The target was a bacterial glutaredoxin with the sequence: MSDTLELYYMPTCPFCRRVLNYMEVHNIDIPRHDITSEPTARTTLEEQGGKMQVPCLFINGKPLFESDDIITFLETAFHVNDEGDQSIQDVVQTEAGD

The starting binder was an antibody Fv: VH: QVQLQESGPGLVKPSETLSLTCTVSGFSVTSNFQHWVRQAPGKGLEWLGVIYNGEFTDYNTPFTSRLTISVDTSKNQFSLKLSSVTAADTAVYYCAREDDFTLAHWGQGTLVTVSS VL: EIVLTQSPDFQSVTPKEKVTITCRASQSVSFLLHWYQQKPDQSPKLLIKHASTLESGIPSRFSGSGSGTDFTLTINSLEAEDAATYYCQQSLDLPFTFGQGTKLEIK

Folding the sequences together gives this model.
């Protein structure tokens, strides 16, 4: 049975940008919900996630917080090989400046 | 419980470097976001910058060439250095911790005067 | 940079009256608008987070409303200890910005 994945995020959050950039670099396309523009997303995160924190990946309705844990899950779930990949640290630094 | 306290010299000469330390307790200095904010006498609040994940920084545009925010994890402290100060840098300096997208916890503030 | 403009700059008010302070953002900040109280020689104190959520330990006479660009802080039945300067602040985007402040004095 395949997992149902949904990412809750805020575009201006640095940790969210780390996850979003990881997904872009590795062509990972899962539903994404911006809590600042989608009122139902804010409510879902608060009620189903149990805290107002982003990024949050819902895996079959269960929340996974922390960008490093989310990236580790995505790496495994989408069979991302380590060859040629940039470190998450380097990606975050190149996006500093918002 | 979360606590923050600023420390450092209250008097700095023009052109020198203002250096402050924020000692934190009740949380790890490497968790979430730690901020510096200042307030010139009789004026409003001015955001200076943030350090997050213990190493990444973002600075308010007027300060990008003069400001450094850093962490000492062994002492659970974060610091501010502002170089080439002038009288315009005289202010009360606050350290603060972000929680729930807000500056929920503040230090008591420390006045730094830039004068000959 | 998101500019926050408060109104009024200052107000002299009688105890037990209702006080309304507004904050207007130069662009939408969604729900990420917060209110702080600052008494003389003290650090700012968070009153209202996320436009309308009362911070723990803050008296219920304080309330907030609004979203997007137009926000209001309300003090129902003003108390003498409410004499202070009030700031709005947005956390949608860096740099974080504050309104210019509203000073309340007791008549």
């Amino acid at each position: 049975m395949s997992d149902t994945l949904e990412l809750y995020y805020m575009p201006t959050c640095p940790f969210c940008r780390r996850v979003l950039n990881y997904m872009e670099v590795h062509n990972i396309d899962i539903p994404r919900h911006d809590i600042t523009s989608e009122p139902t997303a804010r409510t879902t995160l608060e009620e189903q996630g149990g805290k107002m924190q982003v990024p949050c990946l819902f895996i079959n309705g269960k929340p996974l917080f922390e960008s490093d844990d989310i990236i580790t899950f995505l790496e495994t779930a989408f069979h991302v090989n380590d060859e040629g990949d940039q470190s998450i640290q380097d990606v975050v630094q190149t996006e500093a400046g918002d | 419980q979360v606590q923050l306290q600023e420390s450092g010299p209250g008097l700095v000469k023009p052109s020198e470097t203002l250096s402050l330390t924020c000692t934190v307790s009740g949380f790890s200095v490497t968790s979430n976001f730690q901020h510096w904010v200042r307030q010139a006498p009789g004026k409003g609040l001015e955001w200076l910058g943030v350090i997050y994940n213990g190493e990444f920084t973002d600075y308010n545009t007027p300060f990008t060439s003069r400001l450094t925010i850093s962490v000492d994890t062994s002492k659970n402290q974060f610091s501010l250095k502002l170089s080439s100060v002038t009288a315009a840098d005289t202010a009360v300096y606050y350290c603060a911790r972000e929680d729930d997208f807000t500056l929920a916890h503040w230090g008591q503030g420390t006045l730094v005067t830039v004068s000959s | 940079e998101i500019v926050l403009t408060q109104s009024p700059d200052f107000q002299s008010v009688t105890p037990k009256e209702k006080v309304t302070i507004t904050c207007r953002a130069s662009q939408s900040v969604s729900f990420l608008l917060h209110w702080y109280q600052q008494k003389p020689d003290q650090s700012p104190k968070l009153l209202i987070k996320h436009a309308s959520t009362l911070e723990s330990g803050i008296p219920s006479r304080f309330s907030g409303s609004g979203s997007g660009t137009d926000f209001t802080l309300t003090i129902n039945s003003l108390e003498a200890e409410d004499a202070a300067t009030y700031y709005c602040q947005q956390s949608l985007d860096l740099p974080f910005t504050f309104g210019q402040g509203t000073k309340l004095e007791i008549k």

All structures and effects on binding were predicted computationally, and none was measured.

Step 1 introduced H:N53G in CDR-H2, where the asparagine lay against target F15 (H: and L: mark the binder's heavy and light chains, each numbered sequentially; unprefixed residues are the target's). Predicted binding was essentially unchanged, and the starting design remained the running best. Glycine only grazed F15, suggesting that the asparagine's contact had contributed little.

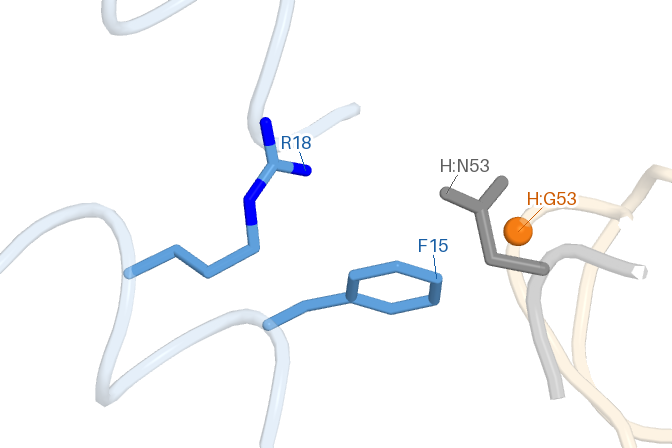
H:N53G is shown with target F15 and R18, with the old side chain in gray, the new one in orange and target residues in blue. Only one of the repeated predictions is pictured each time, with dashes for its possible hydrogen bonds; only those that persist from model to model count as bonds in the text.

Step 2 combined H:Y52A + H:F101Y + L:D93N. H:Y52 in CDR-H2 had touched P14, H:F101 in CDR-H3 had nestled among M10, I35, M52 and V54, and L:D93 in CDR-L3 had rested on T12. The predicted loss was large, and the set was discarded. The binder could no longer be placed reliably. Removing one aromatic ring, or bringing a hydroxyl into a hydrophobic patch, might have been responsible, but the mutations were not separated.

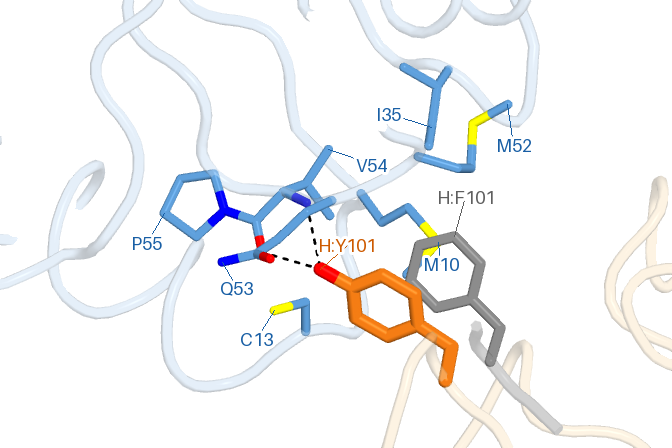
H:F101Y is shown with target M10, C13, I35, M52, Q53, V54 and P55.

Step 3 made H:G54D at a CDR-H2 glycine with no persistent target contact. Predicted binding stayed about level, so glycine was retained. The aspartate met F15 and formed a salt bridge with R18, whose benefit may have been offset by the cost of stripping water from the charges.

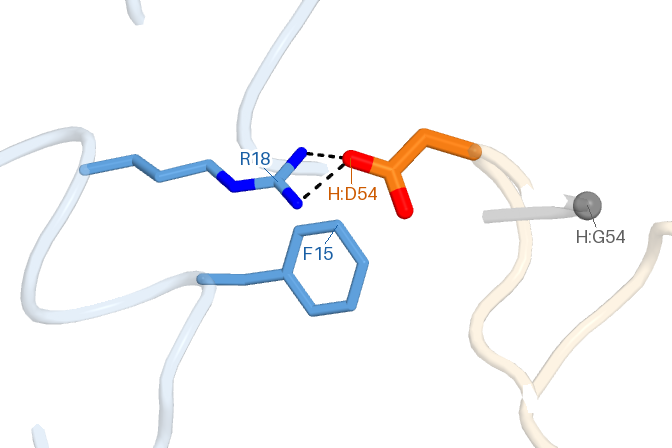
H:G54D is shown with target F15 and R18, with the old binder overlaid on the new pose.

Step 4 tested H:E55R + L:D93S + L:L94P. H:E55 in CDR-H2 and L:L94 in CDR-L3 had no lasting contacts, whereas L:D93 touched T12. There was no appreciable predicted change, and the set was not kept. Arginine formed a salt bridge with D68, serine stayed against T12, and proline just brushed it. These effects may have been small or may have cancelled.

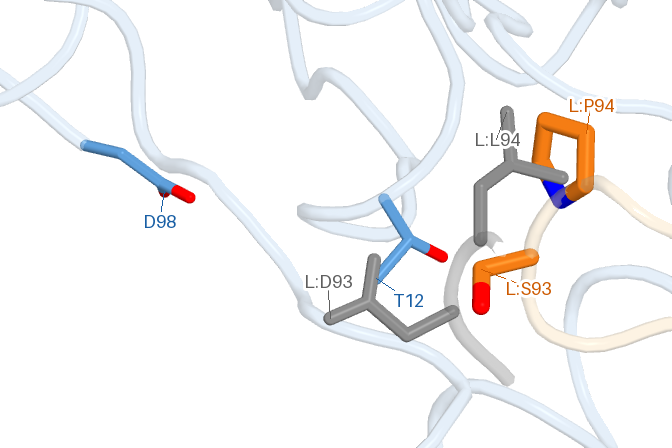
L:D93S + L:L94P is shown with target T12 and D98.

Step 5, H:D100V, replaced a CDR-H3 aspartate that only skimmed M52. Predicted binding was far weaker, and the mutation was dropped. No reliable binding arrangement emerged. So slight a contact did not explain the loss, although the aspartate may have helped shape the loop carrying H:F101.

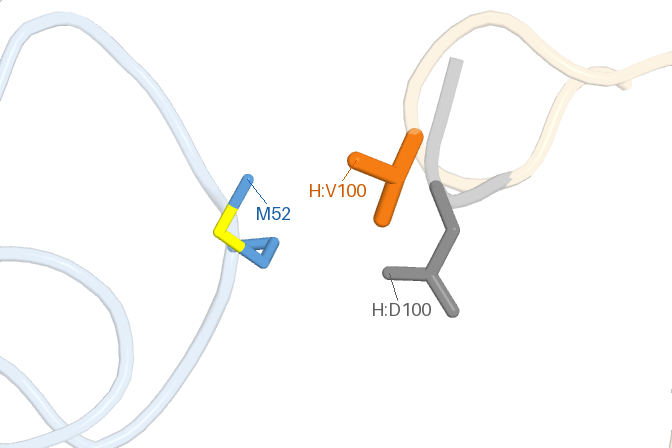
H:D100V is shown with target M52, with the variant overlaid on the earlier design's pose.

In step 6, H:F56H altered a CDR-H2 ring that did not consistently reach the target. The prediction hardly moved, and phenylalanine stayed. Histidine made no regular contact either, which probably explained why the exchange was tolerated in this pose.

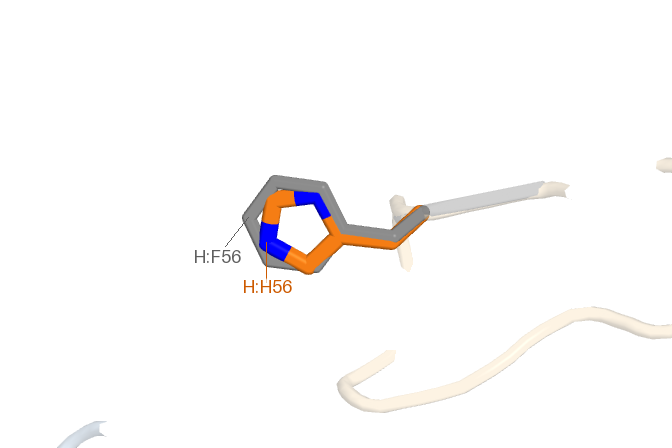
H:F56H is shown with the old binder overlaid on the new pose and no target residue near enough to draw.

Step 7 introduced H:T30S in CDR-H1, where threonine had no stable contact with the target. A predicted gain made this the running best. Serine likewise made no lasting contact, but the interface shifted. H:Y52 traded its contact with P14 for a hydrogen bond to E66, H:F56 settled against P14, and H:E55 came near the similarly charged D68. H:N53 left F15, and H:F101 left M10. The effect of removing the methyl group therefore appeared indirect, perhaps reflecting a change in how the heavy-chain loops sat.

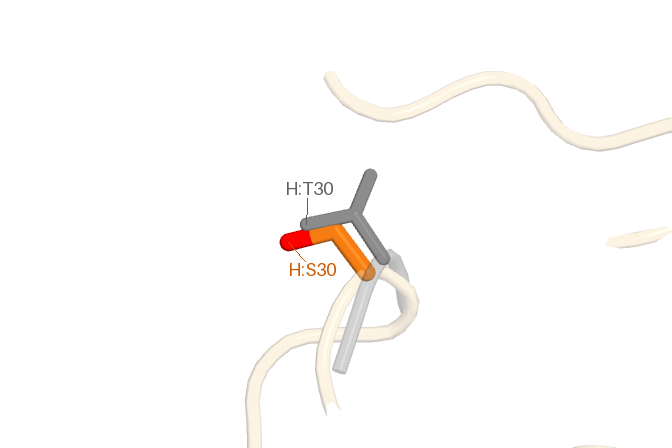
H:T30S is shown with the old binder superposed on the new pose and no target residue within drawing range.

Step 8 applied H:F33W to a CDR-H1 residue that lay against F15. Predicted binding weakened, and the running best stood. Tryptophan still touched F15 but found no additional partner, so its larger ring may simply have fitted less well.

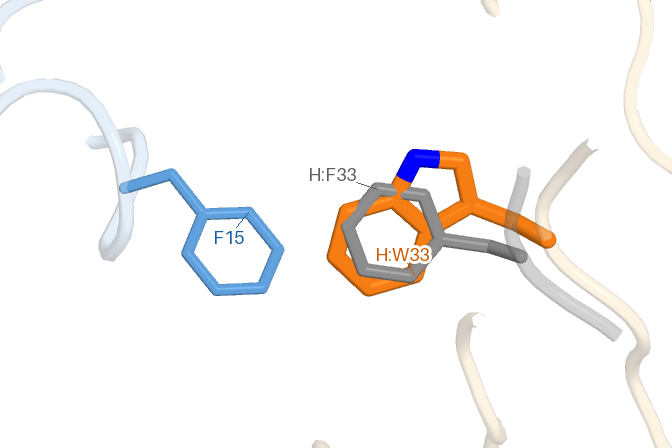
H:F33W is shown with target F15.

Step 9 combined H:Y52F + H:F56V + L:L92Y. H:Y52 had touched F15 and hydrogen-bonded to E66, H:F56 had covered P14 and F15, and the backbone of L:L92 in CDR-L3 had hydrogen-bonded to T12. The result was a predicted loss, and none was carried forward. Both new heavy-chain residues still met F15, but H:F52 lacked the bond to E66 and H:V56 did not reach P14. L:Y92 kept the backbone bond and added contacts with T12 and T36. The heavy-chain losses plausibly outweighed these additions, though no single mutation could be blamed.

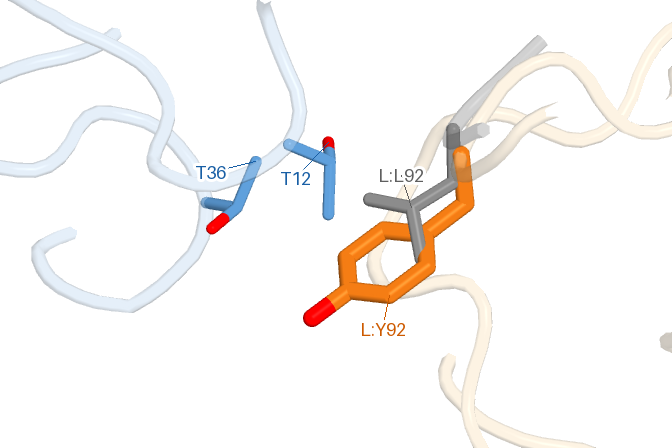
L:L92Y is shown with target T12 and T36.

Step 10 made L:L94F, replacing a CDR-L3 leucine without a regular target partner. Predicted binding was stronger, and the mutation joined H:T30S in the running best. Phenylalanine found no regular partner either, so the contacts did not explain the gain. Improved packing within the antibody was one possibility.

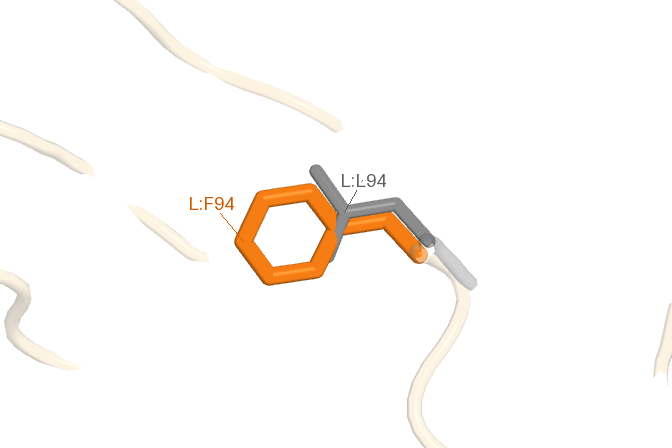
L:L94F is shown with no target residue close enough to draw.

In step 11, H:F101S replaced the CDR-H3 ring then in contact with I35, M52, Q53 and V54. A large predicted loss followed, and phenylalanine was retained. The complex could not be modelled with confidence. A small polar side chain presumably could not cover this mostly hydrophobic patch.

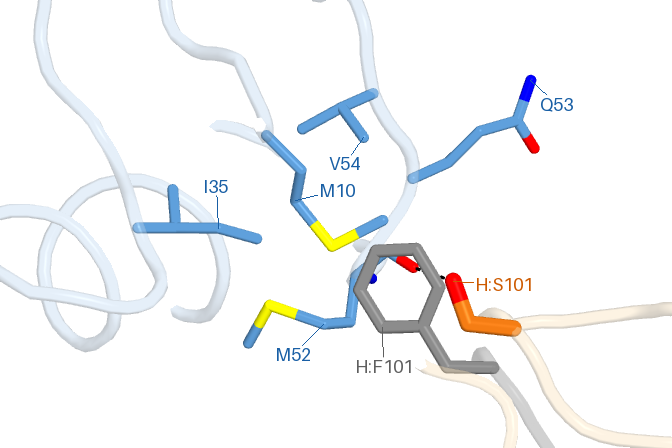
H:F101S is shown with target M10, I35, M52, Q53 and V54.

Step 12 tested H:T102S at the neighboring CDR-H3 position, which had no sustained target contact. It was about neutral in the prediction and was not adopted. Serine also stayed clear of the target, suggesting that the methyl group mattered little.

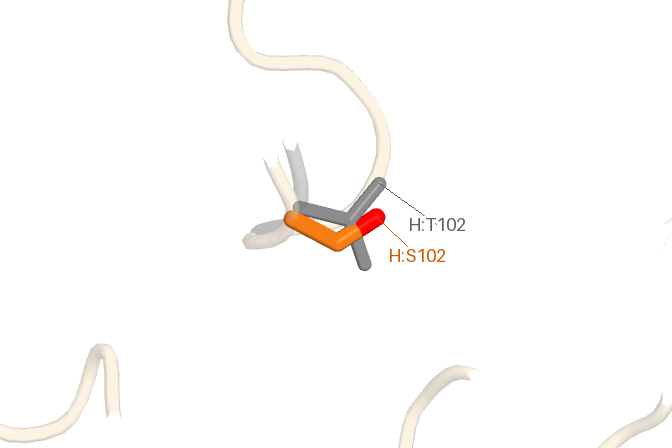
H:T102S is shown with no target residue near enough to include.

Step 13 brought together H:N53G + H:E55R + H:T102S. H:N53 and H:T102 had no persistent contacts, while H:E55 sat close to the acidic D68. Predicted binding strengthened, and all three entered the running best. Arginine formed salt bridges with E66 and D68, glycine and serine remained unengaged, and H:F101 regained M10. Turning repulsion into attraction was the likeliest reason, since the other two mutations had each been neutral alone, but H:E55R was never isolated. In the neutral step 4, it had come with different mutations, preceded the interface shift and reached only D68.

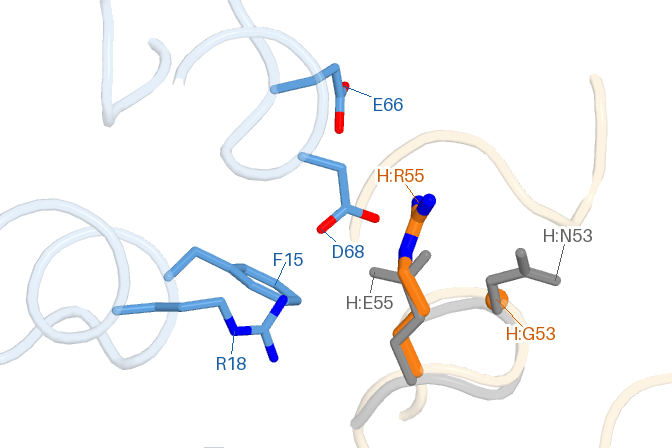
H:E55R + H:N53G is shown with target F15, R18, E66 and D68.

Step 14 introduced H:F101M where phenylalanine touched M10, I35, M52, Q53 and V54. Predicted binding was comparable, leaving the running best in place. Methionine preserved all these contacts, while a backbone hydrogen bond appeared between L:H50 and R42, and L:L92 met T36. A sizeable nonpolar side chain thus seemed sufficient here, even without a ring.

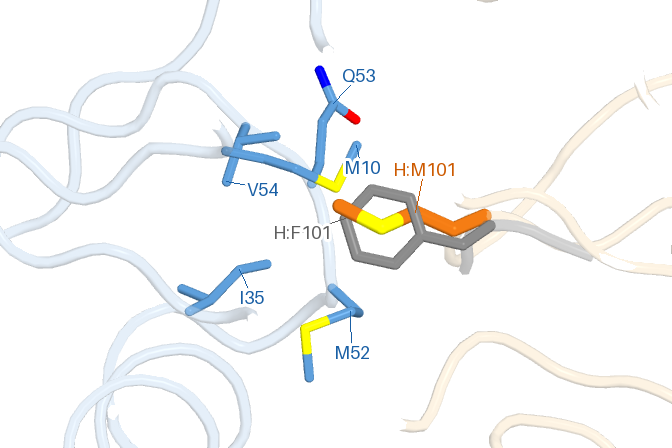
H:F101M is shown with target M10, I35, M52, Q53 and V54.

Step 15, H:Y52G, replaced the tyrosine that lay on F15 and hydrogen-bonded to E66. It gave a predicted loss and was rejected. Glycine scarcely reached F15 and made no bond to E66, although L:L92 gained contact with T36. Losing both ring and hydroxyl probably accounted for the result, consistent with the two earlier sets that replaced this tyrosine.

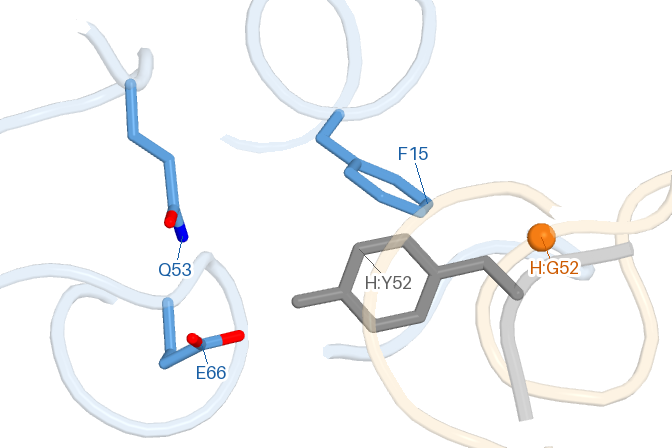
H:Y52G is shown with target F15, Q53 and E66.

The best design overall carried H:T30S + H:N53G + H:E55R + H:T102S + L:L94F. Its predicted binding was far stronger than that of the starting design, and its interface was modelled with moderate confidence.

Its sequence was: VH: QVQLQESGPGLVKPSETLSLTCTVSGFSVSSNFQHWVRQAPGKGLEWLGVIYGGRFTDYNTPFTSRLTISVDTSKNQFSLKLSSVTAADTAVYYCAREDDFSLAHWGQGTLVTVSS VL: EIVLTQSPDFQSVTPKEKVTITCRASQSVSFLLHWYQQKPDQSPKLLIKHASTLESGIPSRFSGSGSGTDFTLTINSLEAEDAATYYCQQSLDFPFTFGQGTKLEIK

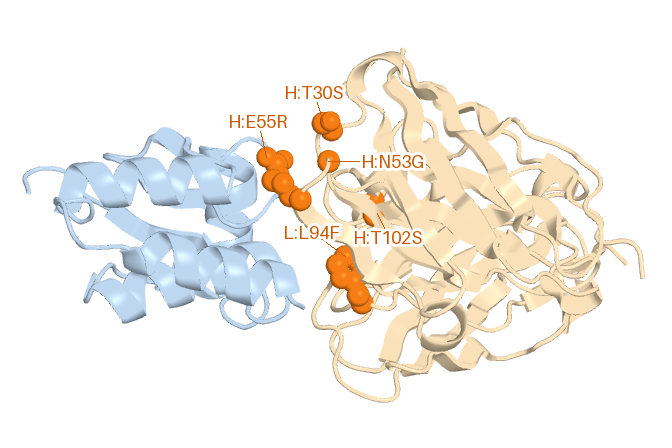
The whole final complex is shown with the target in pale blue, the binder in pale orange and side chains that differ from the start as orange spheres.

For this target, the predictions favored a large nonpolar residue, phenylalanine or methionine, at H:101 against M10, I35, M52, Q53 and V54. Beside it they favored retaining H:D100, which in the final model hydrogen-bonded to the M52 backbone. Around P14 and F15 they favored the aromatic group of H:F33, H:Y52 and H:F56, with the tyrosine also bonding to E66. The acidic pair E66 and D68 appeared to suit arginine at H:55, although that evidence came from combined mutations. Serine at H:30 and phenylalanine at L:94 gave predicted gains without lasting target contacts.

The light chain completed the modelled interface, with L:S30 on T36, L:F31 on I35, R42 and M52, L:L32 on M10, L:H50 on M52, and L:L92 and L:D93 at T12, though none of these was varied alone. The predictions argued against a small polar residue at H:101, valine at H:100, tryptophan at H:33 and removal of the tyrosine at H:52.